How does a binder hold a surface where small nonpolar side chains and prolines lie among aromatic rings and charged groups? It has to cover the greasy parts closely while leaving the polar groups either a partner or access to water. That is the problem posed by this site on a bacterial DUF736 domain-containing protein, and the binder here is a nanobody. Every structure and outcome below is a computed prediction, and none comes from an experiment.

Target sequence: MVPATNSERIITMAITLGTFTKQNDGSFTGTLKTLNVTANLVVVPVDKMSENAPDYRVYAGNGQRYEVGAGWSQVAKSSGETYLNLKIAAPEFGPNWVRARLVKLETPMEDGTSHLALWEPRER

Starting nanobody: EVQLVESGGGLVQPGRSLTLSCAASGFTVSTSLMGWYRQAPGKQRELVAAILNERIYYADSVKGRFTISRDNAKNSIYLQMNSLRPEDTALYYCAALDLLTFSTYWGQGTQVTVSS

In silico complex, binder last:
């Protein structure tokens, strides 16, 4: 049996935008990496103000100075499991934004990484 | 009702300069991601420059020649284009991403033609 892990790792790494660690207070800290940019981000839970309001805000910079995105908890139709959708804006993306799905690893990495941020194509 | 109105395009000789302007209404420029895209005939639209808060991005092809700036009092952004080259010929679009709604807005574009 030929392991498919090498091809699956290459494909997964091509769509992986970042690594995150869930903190005890419910926030996530980690990095988001695009082709030429690495950004340190904090994903912070907030009280939902309305039905469509985000469950999280995303900050960059020292001391969480710059809000750059938001997050929503979602339930996957196929599995019923919850996941976190992020929308993130940055100047290098232009006046656009990228969508990423924050998914939990079955086993945390040795460096404490508990979640991956995977690229998600925007729906039309 | 959101509007982005570009101006300042035209026909210029290589090596000359132009300043593009984009006036915004219906949202606040200072709290939005603002940028300039361009599209040459037969090519895909490409990002030229963008600004969010105090962070600025330039495409490699325009670094050192183009400068994006923002005037919050006039709710406008600008693109100063120096040392223009024929390959800068394109329709230039102002674009915005509102961080409150994550809605994207586009202007109608202004033509820049660099030719002898």
């Amino acid at each position: 049996m030929v392991p498919a892990t090498n091809s699956e790792r290459i494909i997964t790494m091509a769509i992986t935008l970042g690594t995150f660690t869930k903190q005890n207070d419910g926030s996530f800290t980690g990095t988001l990496k695009t082709l030429n940019v690495t950004a340190n981000l904090v994903v912070v839970p907030v009280d939902k103000m309305s039905e469509n309001a985000p469950d999280y805000r995303v900050y960059a910079g020292n001391g969480q100075r710059y809000e750059v995105g938001a997050g929503w908890s979602q339930v996957a139709k196929s599995s019923g499991e919850t996941y976190l959708n992020l929308k993130i804006a940055a100047p290098e993306f232009g006046p656009n934004w990228v969508r990423a799905r924050l998914v939990k690893l079955e086993t945390p990495m040795e460096d404490g990484t508990s979640h991956l941020a995977l690229w998600e194509p925007r729906e039309r | 009702e959101v509007q982005l109105v570009e101006s300042g395009g035209g026909l210029v000789q290589p090596g000359r300069s132009l300043t593009l302007s984009c006036a915004a209404s219906g949202f606040t420029v200072s709290t939005s991601l603002m940028g300039w895209y361009r599209q040459a005939p037969g090519k895909q639209r490409e990002l030229v420059a963008a600004i969010l808060n105090e962070r600025i991005y330039y495409a490699d092809s325009v670094k050192g020649r183009f400068t994006i700036s923002r005037d919050n009092a006039k709710n406008s952004i600008y693109l100063q284009m120096n040392s223009l080259r024929p390959e800068d010929t394109a329709l230039y679009y102002c674009a915005a991403l509102d961080l409150l709604t994550f809605s994207t807005y586009w202007g109608q574009g202004t033509q820049v033609t660099v030719s002898s």

Residues are numbered sequentially along each chain, not by an antibody scheme. Each mutant is made from the parent, the best design so far, and mutations always refer to the binder, whose binding loops are CDR1, CDR2 and CDR3.

Problem: Do L33N and N53G compromise binding relative to the starting parent?

Solution: Yes, they are predicted to compromise it. In the parent, CDR1's L33 rests against target A89, A90, G94 and P95, and CDR2's N53 meets target Y66. The mutant cannot be placed reliably. Lost packing is a plausible cause, but neither mutation can be singled out.

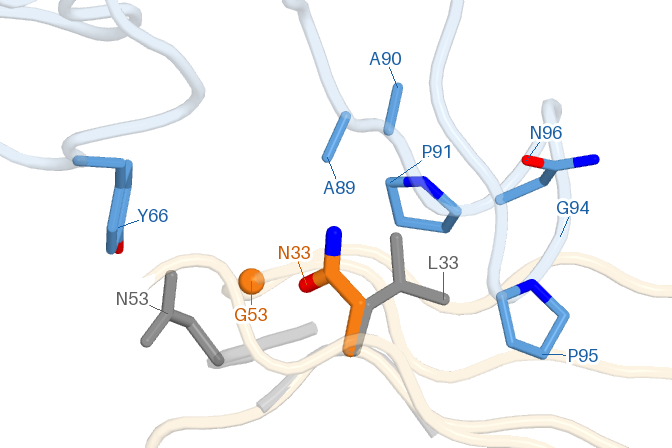
L33N and N53G are overlaid on the parent's pose, with old side chains gray, new ones orange and target residues, including Y66, A89 and P95, blue. Here and below, any dashes link polar atoms that lie close in one sampled model; some don't hold up in repeat predictions, and the text doesn't count them.

Problem: Do L33P and F102L undermine what the parent already does well?

Solution: Yes, they undermine predicted binding. CDR3's F102 lies against target G69, K87 and W97, and the mutant has no convincing bound arrangement. Leucine gives up an aromatic face, while proline may distort CDR1.

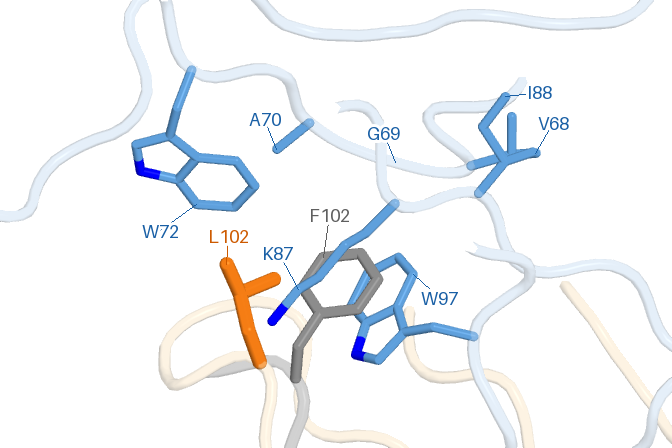
F102L is shown with target G69, K87 and W97.

Problem: Is A95N likely to harm binding?

Solution: No, it is predicted to be neutral, and the parent stays. Binder A95, in CDR3, touches target P95, whereas asparagine makes no lasting contact, so that touch probably contributes little.

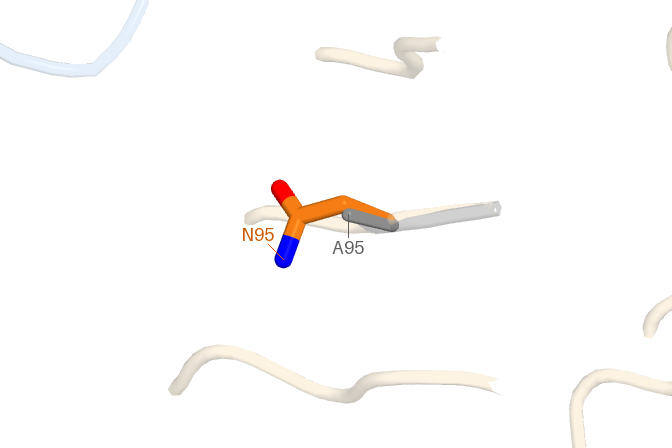
A95N is shown with the parent overlaid on the mutant's pose and no target residue close enough to draw.

Problem: I need a binder at least as good as the parent. Does N53V with E54D clear that bar?

Solution: No, its predicted binding falls short. In the parent's CDR2, N53 leans on target Y66 and E54 grazes it. Branching one side chain and shortening the other may spoil that fit, though the mutant's placement is too uncertain to tell.

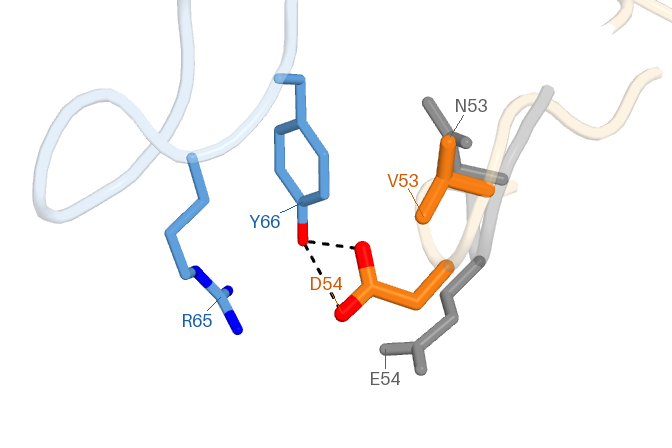
N53V and E54D appear beside target R65 and Y66.

Problem: Would L99F with F102Y hurt the binder's grip?

Solution: No, the modelled grip improves, and this mutant becomes the parent. In CDR3, L99 only brushes target E67 and A89, but F99 covers both, along with V68, G69 and W97. Binder Y102 keeps the contact with target W97, reaches P54, A70 and W72, and hydrogen-bonds to R57 and E67, with backbone bonds to K87 and W97. A broader ring and an added hydroxyl seem to suit this mixed surface, although their contributions are not separated here.

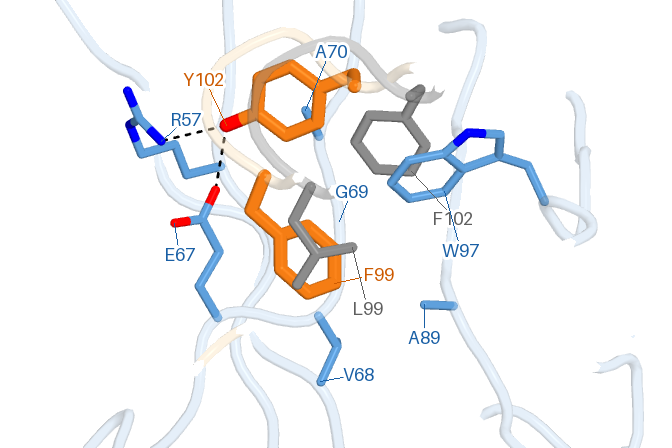
L99F and F102Y are shown among target R57, E67, V68, A89 and W97.

Problem: Do Y57R and A96F compromise binding relative to the new parent?

Solution: Yes, computed binding is weaker. CDR2's Y57 sits against target P91 and E92; arginine keeps the former and bonds to the backbone of the latter. CDR3's A96 skims target P95, while phenylalanine finds no steady partner. Binder L33, L52 and N53 also lose contacts as others form around target P95, suggesting an unfavorable shift in seating.

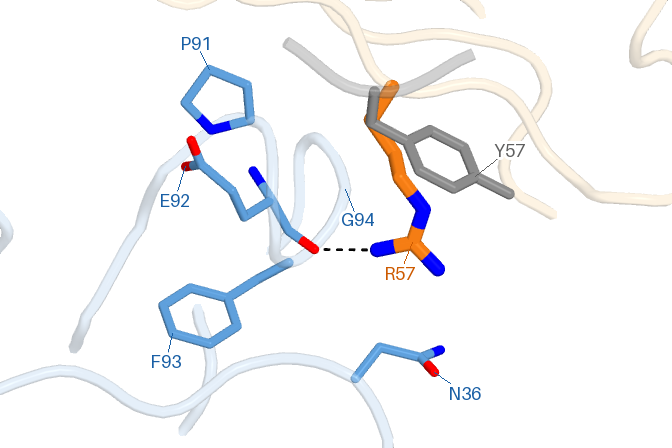
Y57R is shown near target P91 and E92.

Problem: Do L33A and F99K undermine the parent's strengths?

Solution: Yes, predicted binding suffers badly, and no reliable complex emerges. Binder L33 and F99 both cover target A89 and its surroundings. Shrinking one and putting a charge on the other probably strips away nonpolar packing, even with target E67 nearby as a possible partner for lysine.

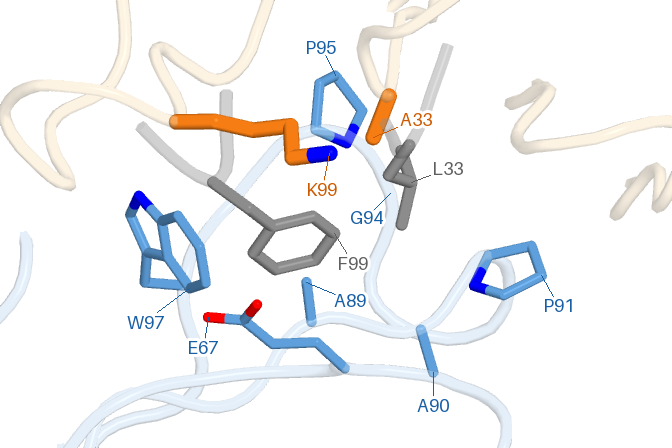
L33A and F99K appear with target E67, A89, P91 and W97.

Problem: Are A95L and F99Y likely to be harmful?

Solution: Yes, they are predicted to be very harmful, leaving the binder's position unresolved. Leucine may crowd target P95, where alanine fits. Tyrosine may force a hydroxyl into the patch around target V68, A89 and W97 that F99 covers. Either could be responsible.

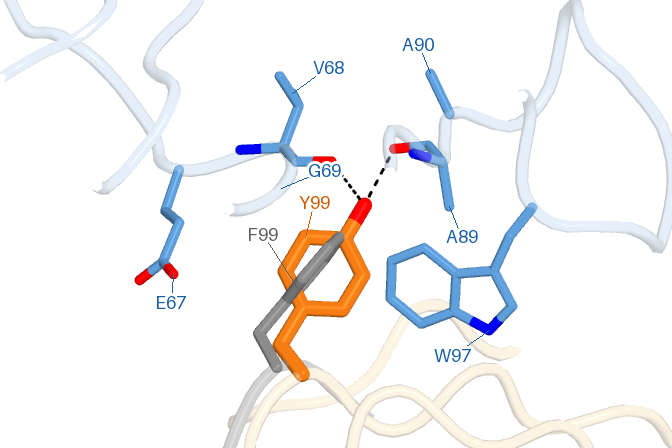
F99Y is shown against target V68, A89 and W97.

Problem: I need to match the parent at least. Does L33N with F99Y manage that?

Solution: No, it falls far short in the prediction, with no dependable binding geometry. Both mutations add polar groups to side chains that cover target A89, and burying such groups without partners may be costly.

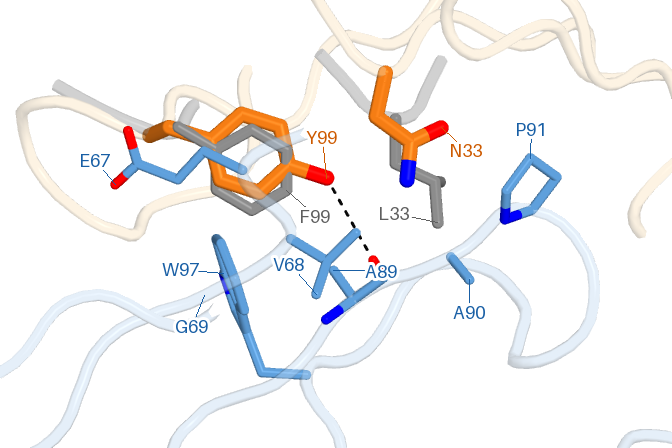
L33N and F99Y are drawn with target V68, A89, P91 and W97.

Problem: Would N53Y hurt the binder's grip?

Solution: No, it is expected to improve it, and N53Y is carried forward. Like asparagine, tyrosine lies against target Y66, but it also hydrogen-bonds to the backbone of target E67. Its longer reach probably lets it do both jobs.

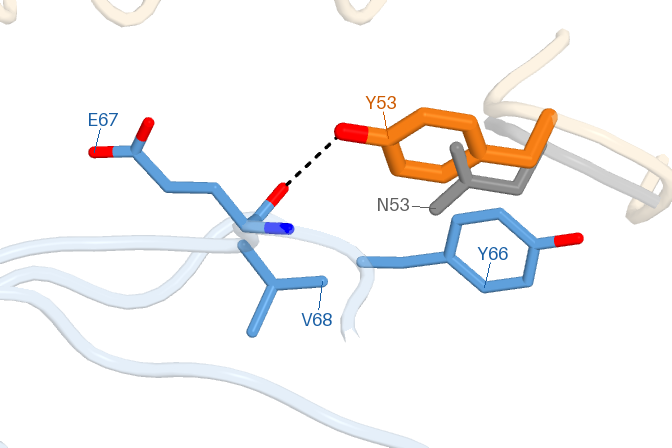
N53Y is shown beside target Y66, E67 and V68.

Problem: Do L33A and Y102V compromise binding?

Solution: Yes, modelled binding weakens. A33 only grazes target A89 and P95, where leucine covers A89, A90 and G94. V102 still meets target A70, W72 and W97 but lacks tyrosine's hydrogen bonds to E67 and W97. A salt bridge from binder R55 to target E92 also disappears, and new hydrogen bonds elsewhere apparently fail to compensate.

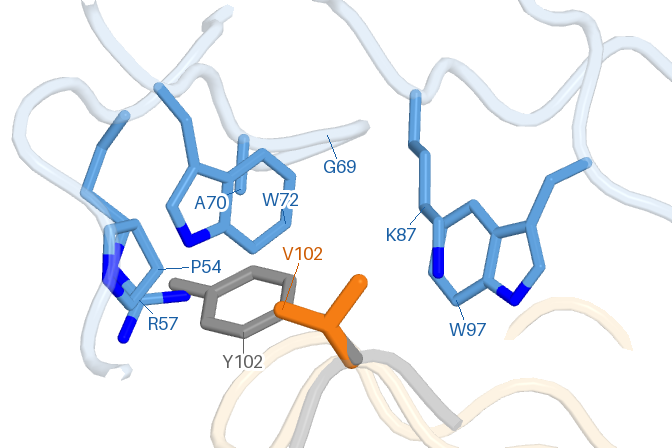
Y102V appears among target A70, W72, K87 and W97.

Problem: Does Y102H undermine what the parent does well?

Solution: Yes, it severely undermines predicted binding. Histidine retains contact with target P54, A70, W72 and W97, but loses the hydrogen bond to E67 and the backbone bond to W97. This single mutation suggests that tyrosine's polar contacts matter, though the contacts do not explain why it costs more than the preceding pair.

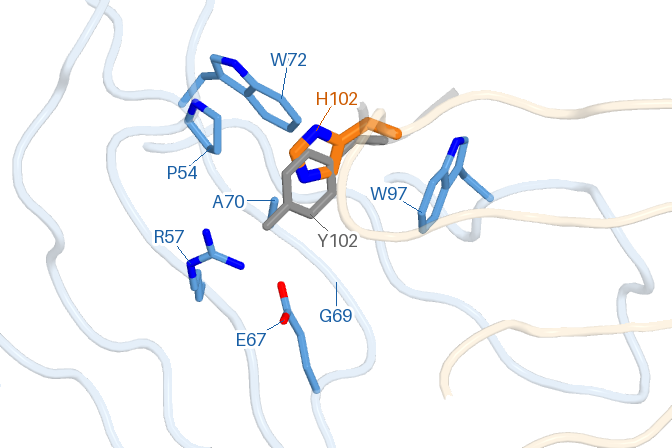
Y102H is shown with target P54, E67, W72 and W97.

Problem: Are E54I and L97Y likely to harm binding?

Solution: Yes, the predicted harm is large, and the mutant has no trustworthy placement. In the parent, E54 hydrogen-bonds to target Y66, and CDR3's L97 nestles against target P95 and W97. Isoleucine's side chain cannot make that bond, and tyrosine may be too bulky for leucine's place.

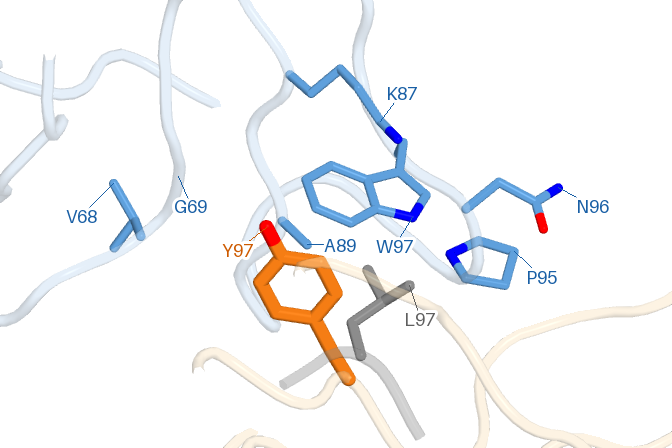
L97Y is drawn near target A89, P95 and W97.

Problem: I need binding no weaker than the parent's. Does A96L deliver it?

Solution: No, computed binding is far weaker. Alanine lightly touches target P95, while leucine holds no steady contact. Binder L33, L52 and R55 each lose a contact as others form. As with A96F, extra bulk may disturb the binder's seating indirectly.

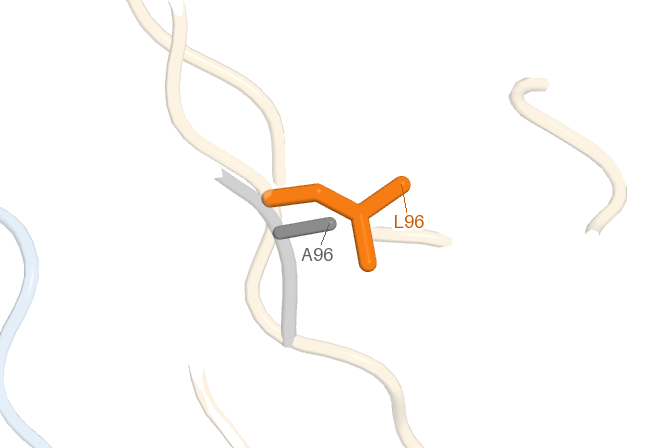
A96L is shown with no target residue near enough to draw.

Problem: Would L52F loosen the binder's grip?

Solution: No, predicted binding holds steady, and the parent keeps L52. Both side chains reach from CDR2 to target A89 and P91. Phenylalanine adds target V68, but binder F99 loses target G69, so gains and losses may cancel.

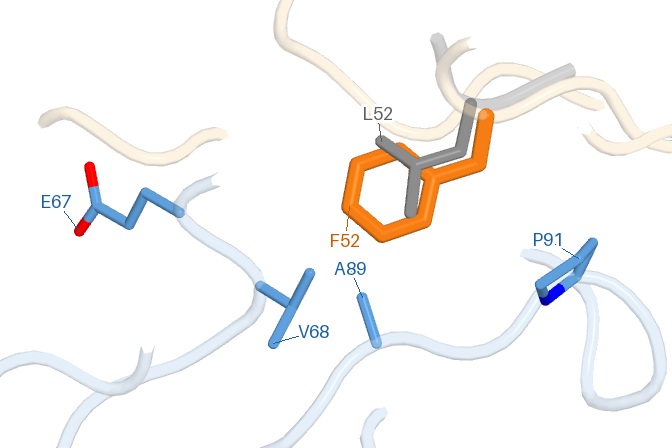
L52F appears beside target V68, A89 and P91.

Problem: Do L52V and F99T compromise binding?

Solution: Yes, they are predicted to weaken it. V52 keeps target P91 but no longer reaches A89, and T99 retains only target V68 from phenylalanine's broad footprint. Binder R55 also loses its salt bridge. The shorter side chains probably leave too much surface uncovered.

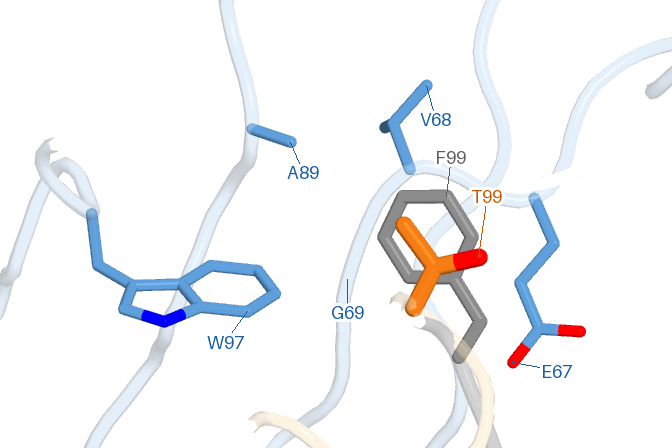
F99T is shown with target E67, V68, A89 and W97.

Problem: Do Y57H and D98T undermine what the parent has achieved?

Solution: No, they improve predicted binding, and both are kept. H57 meets target P91 and E92 as tyrosine does, and CDR3's T98, like aspartate, only skims target W97, so the local contacts do not explain the gain. It may be indirect: binder T104 gains a hydrogen bond to target W97, Y102 regains its backbone bond to target K87, and L33 trades target G94 for P91.

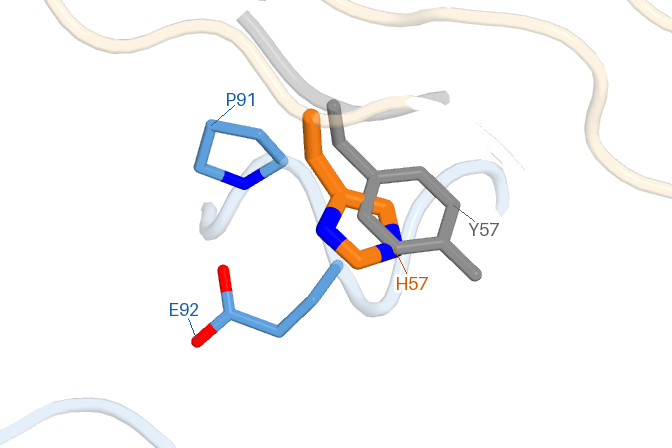
Y57H is shown beside target P91 and E92.

The best design carries N53Y, Y57H, D98T, L99F and F102Y. It has a confidently modelled interface and is predicted to bind far better than the start.

Final sequence: EVQLVESGGGLVQPGRSLTLSCAASGFTVSTSLMGWYRQAPGKQRELVAAILYERIHYADSVKGRFTISRDNAKNSIYLQMNSLRPEDTALYYCAALTFLTYSTYWGQGTQVTVSS

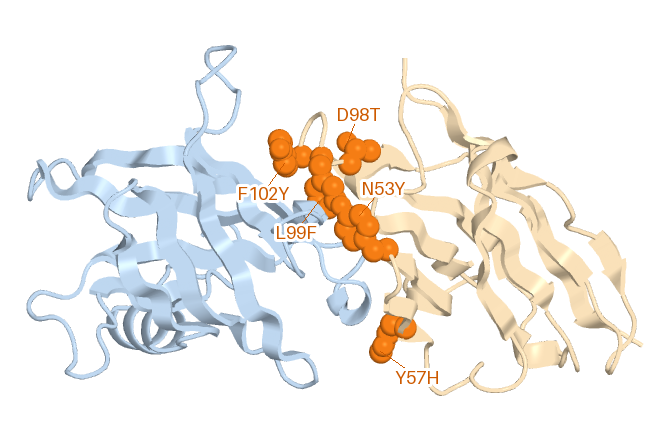
The final complex shows the target in pale blue and the binder in pale orange, with mutated side chains as orange spheres.

What does this target want from a binder? The predictions favor nonpolar cover over target V68, A89, P91, P95 and W97, supplied by binder L33, L97 and F99, with leucine or phenylalanine at position 52. They also favor tyrosines at binder positions 53 and 102, which combine ring packing with hydrogen bonds to target E67. Binder R55 pairs with target E92, and H57 packs alongside, though its benefit is seen only together with T98.

The predictions argue against enlarging binder A96 or giving up the hydrogen bonds of Y102. They also disfavor smaller or more polar residues at binder positions 33 and 99, although that evidence comes entirely from paired mutations.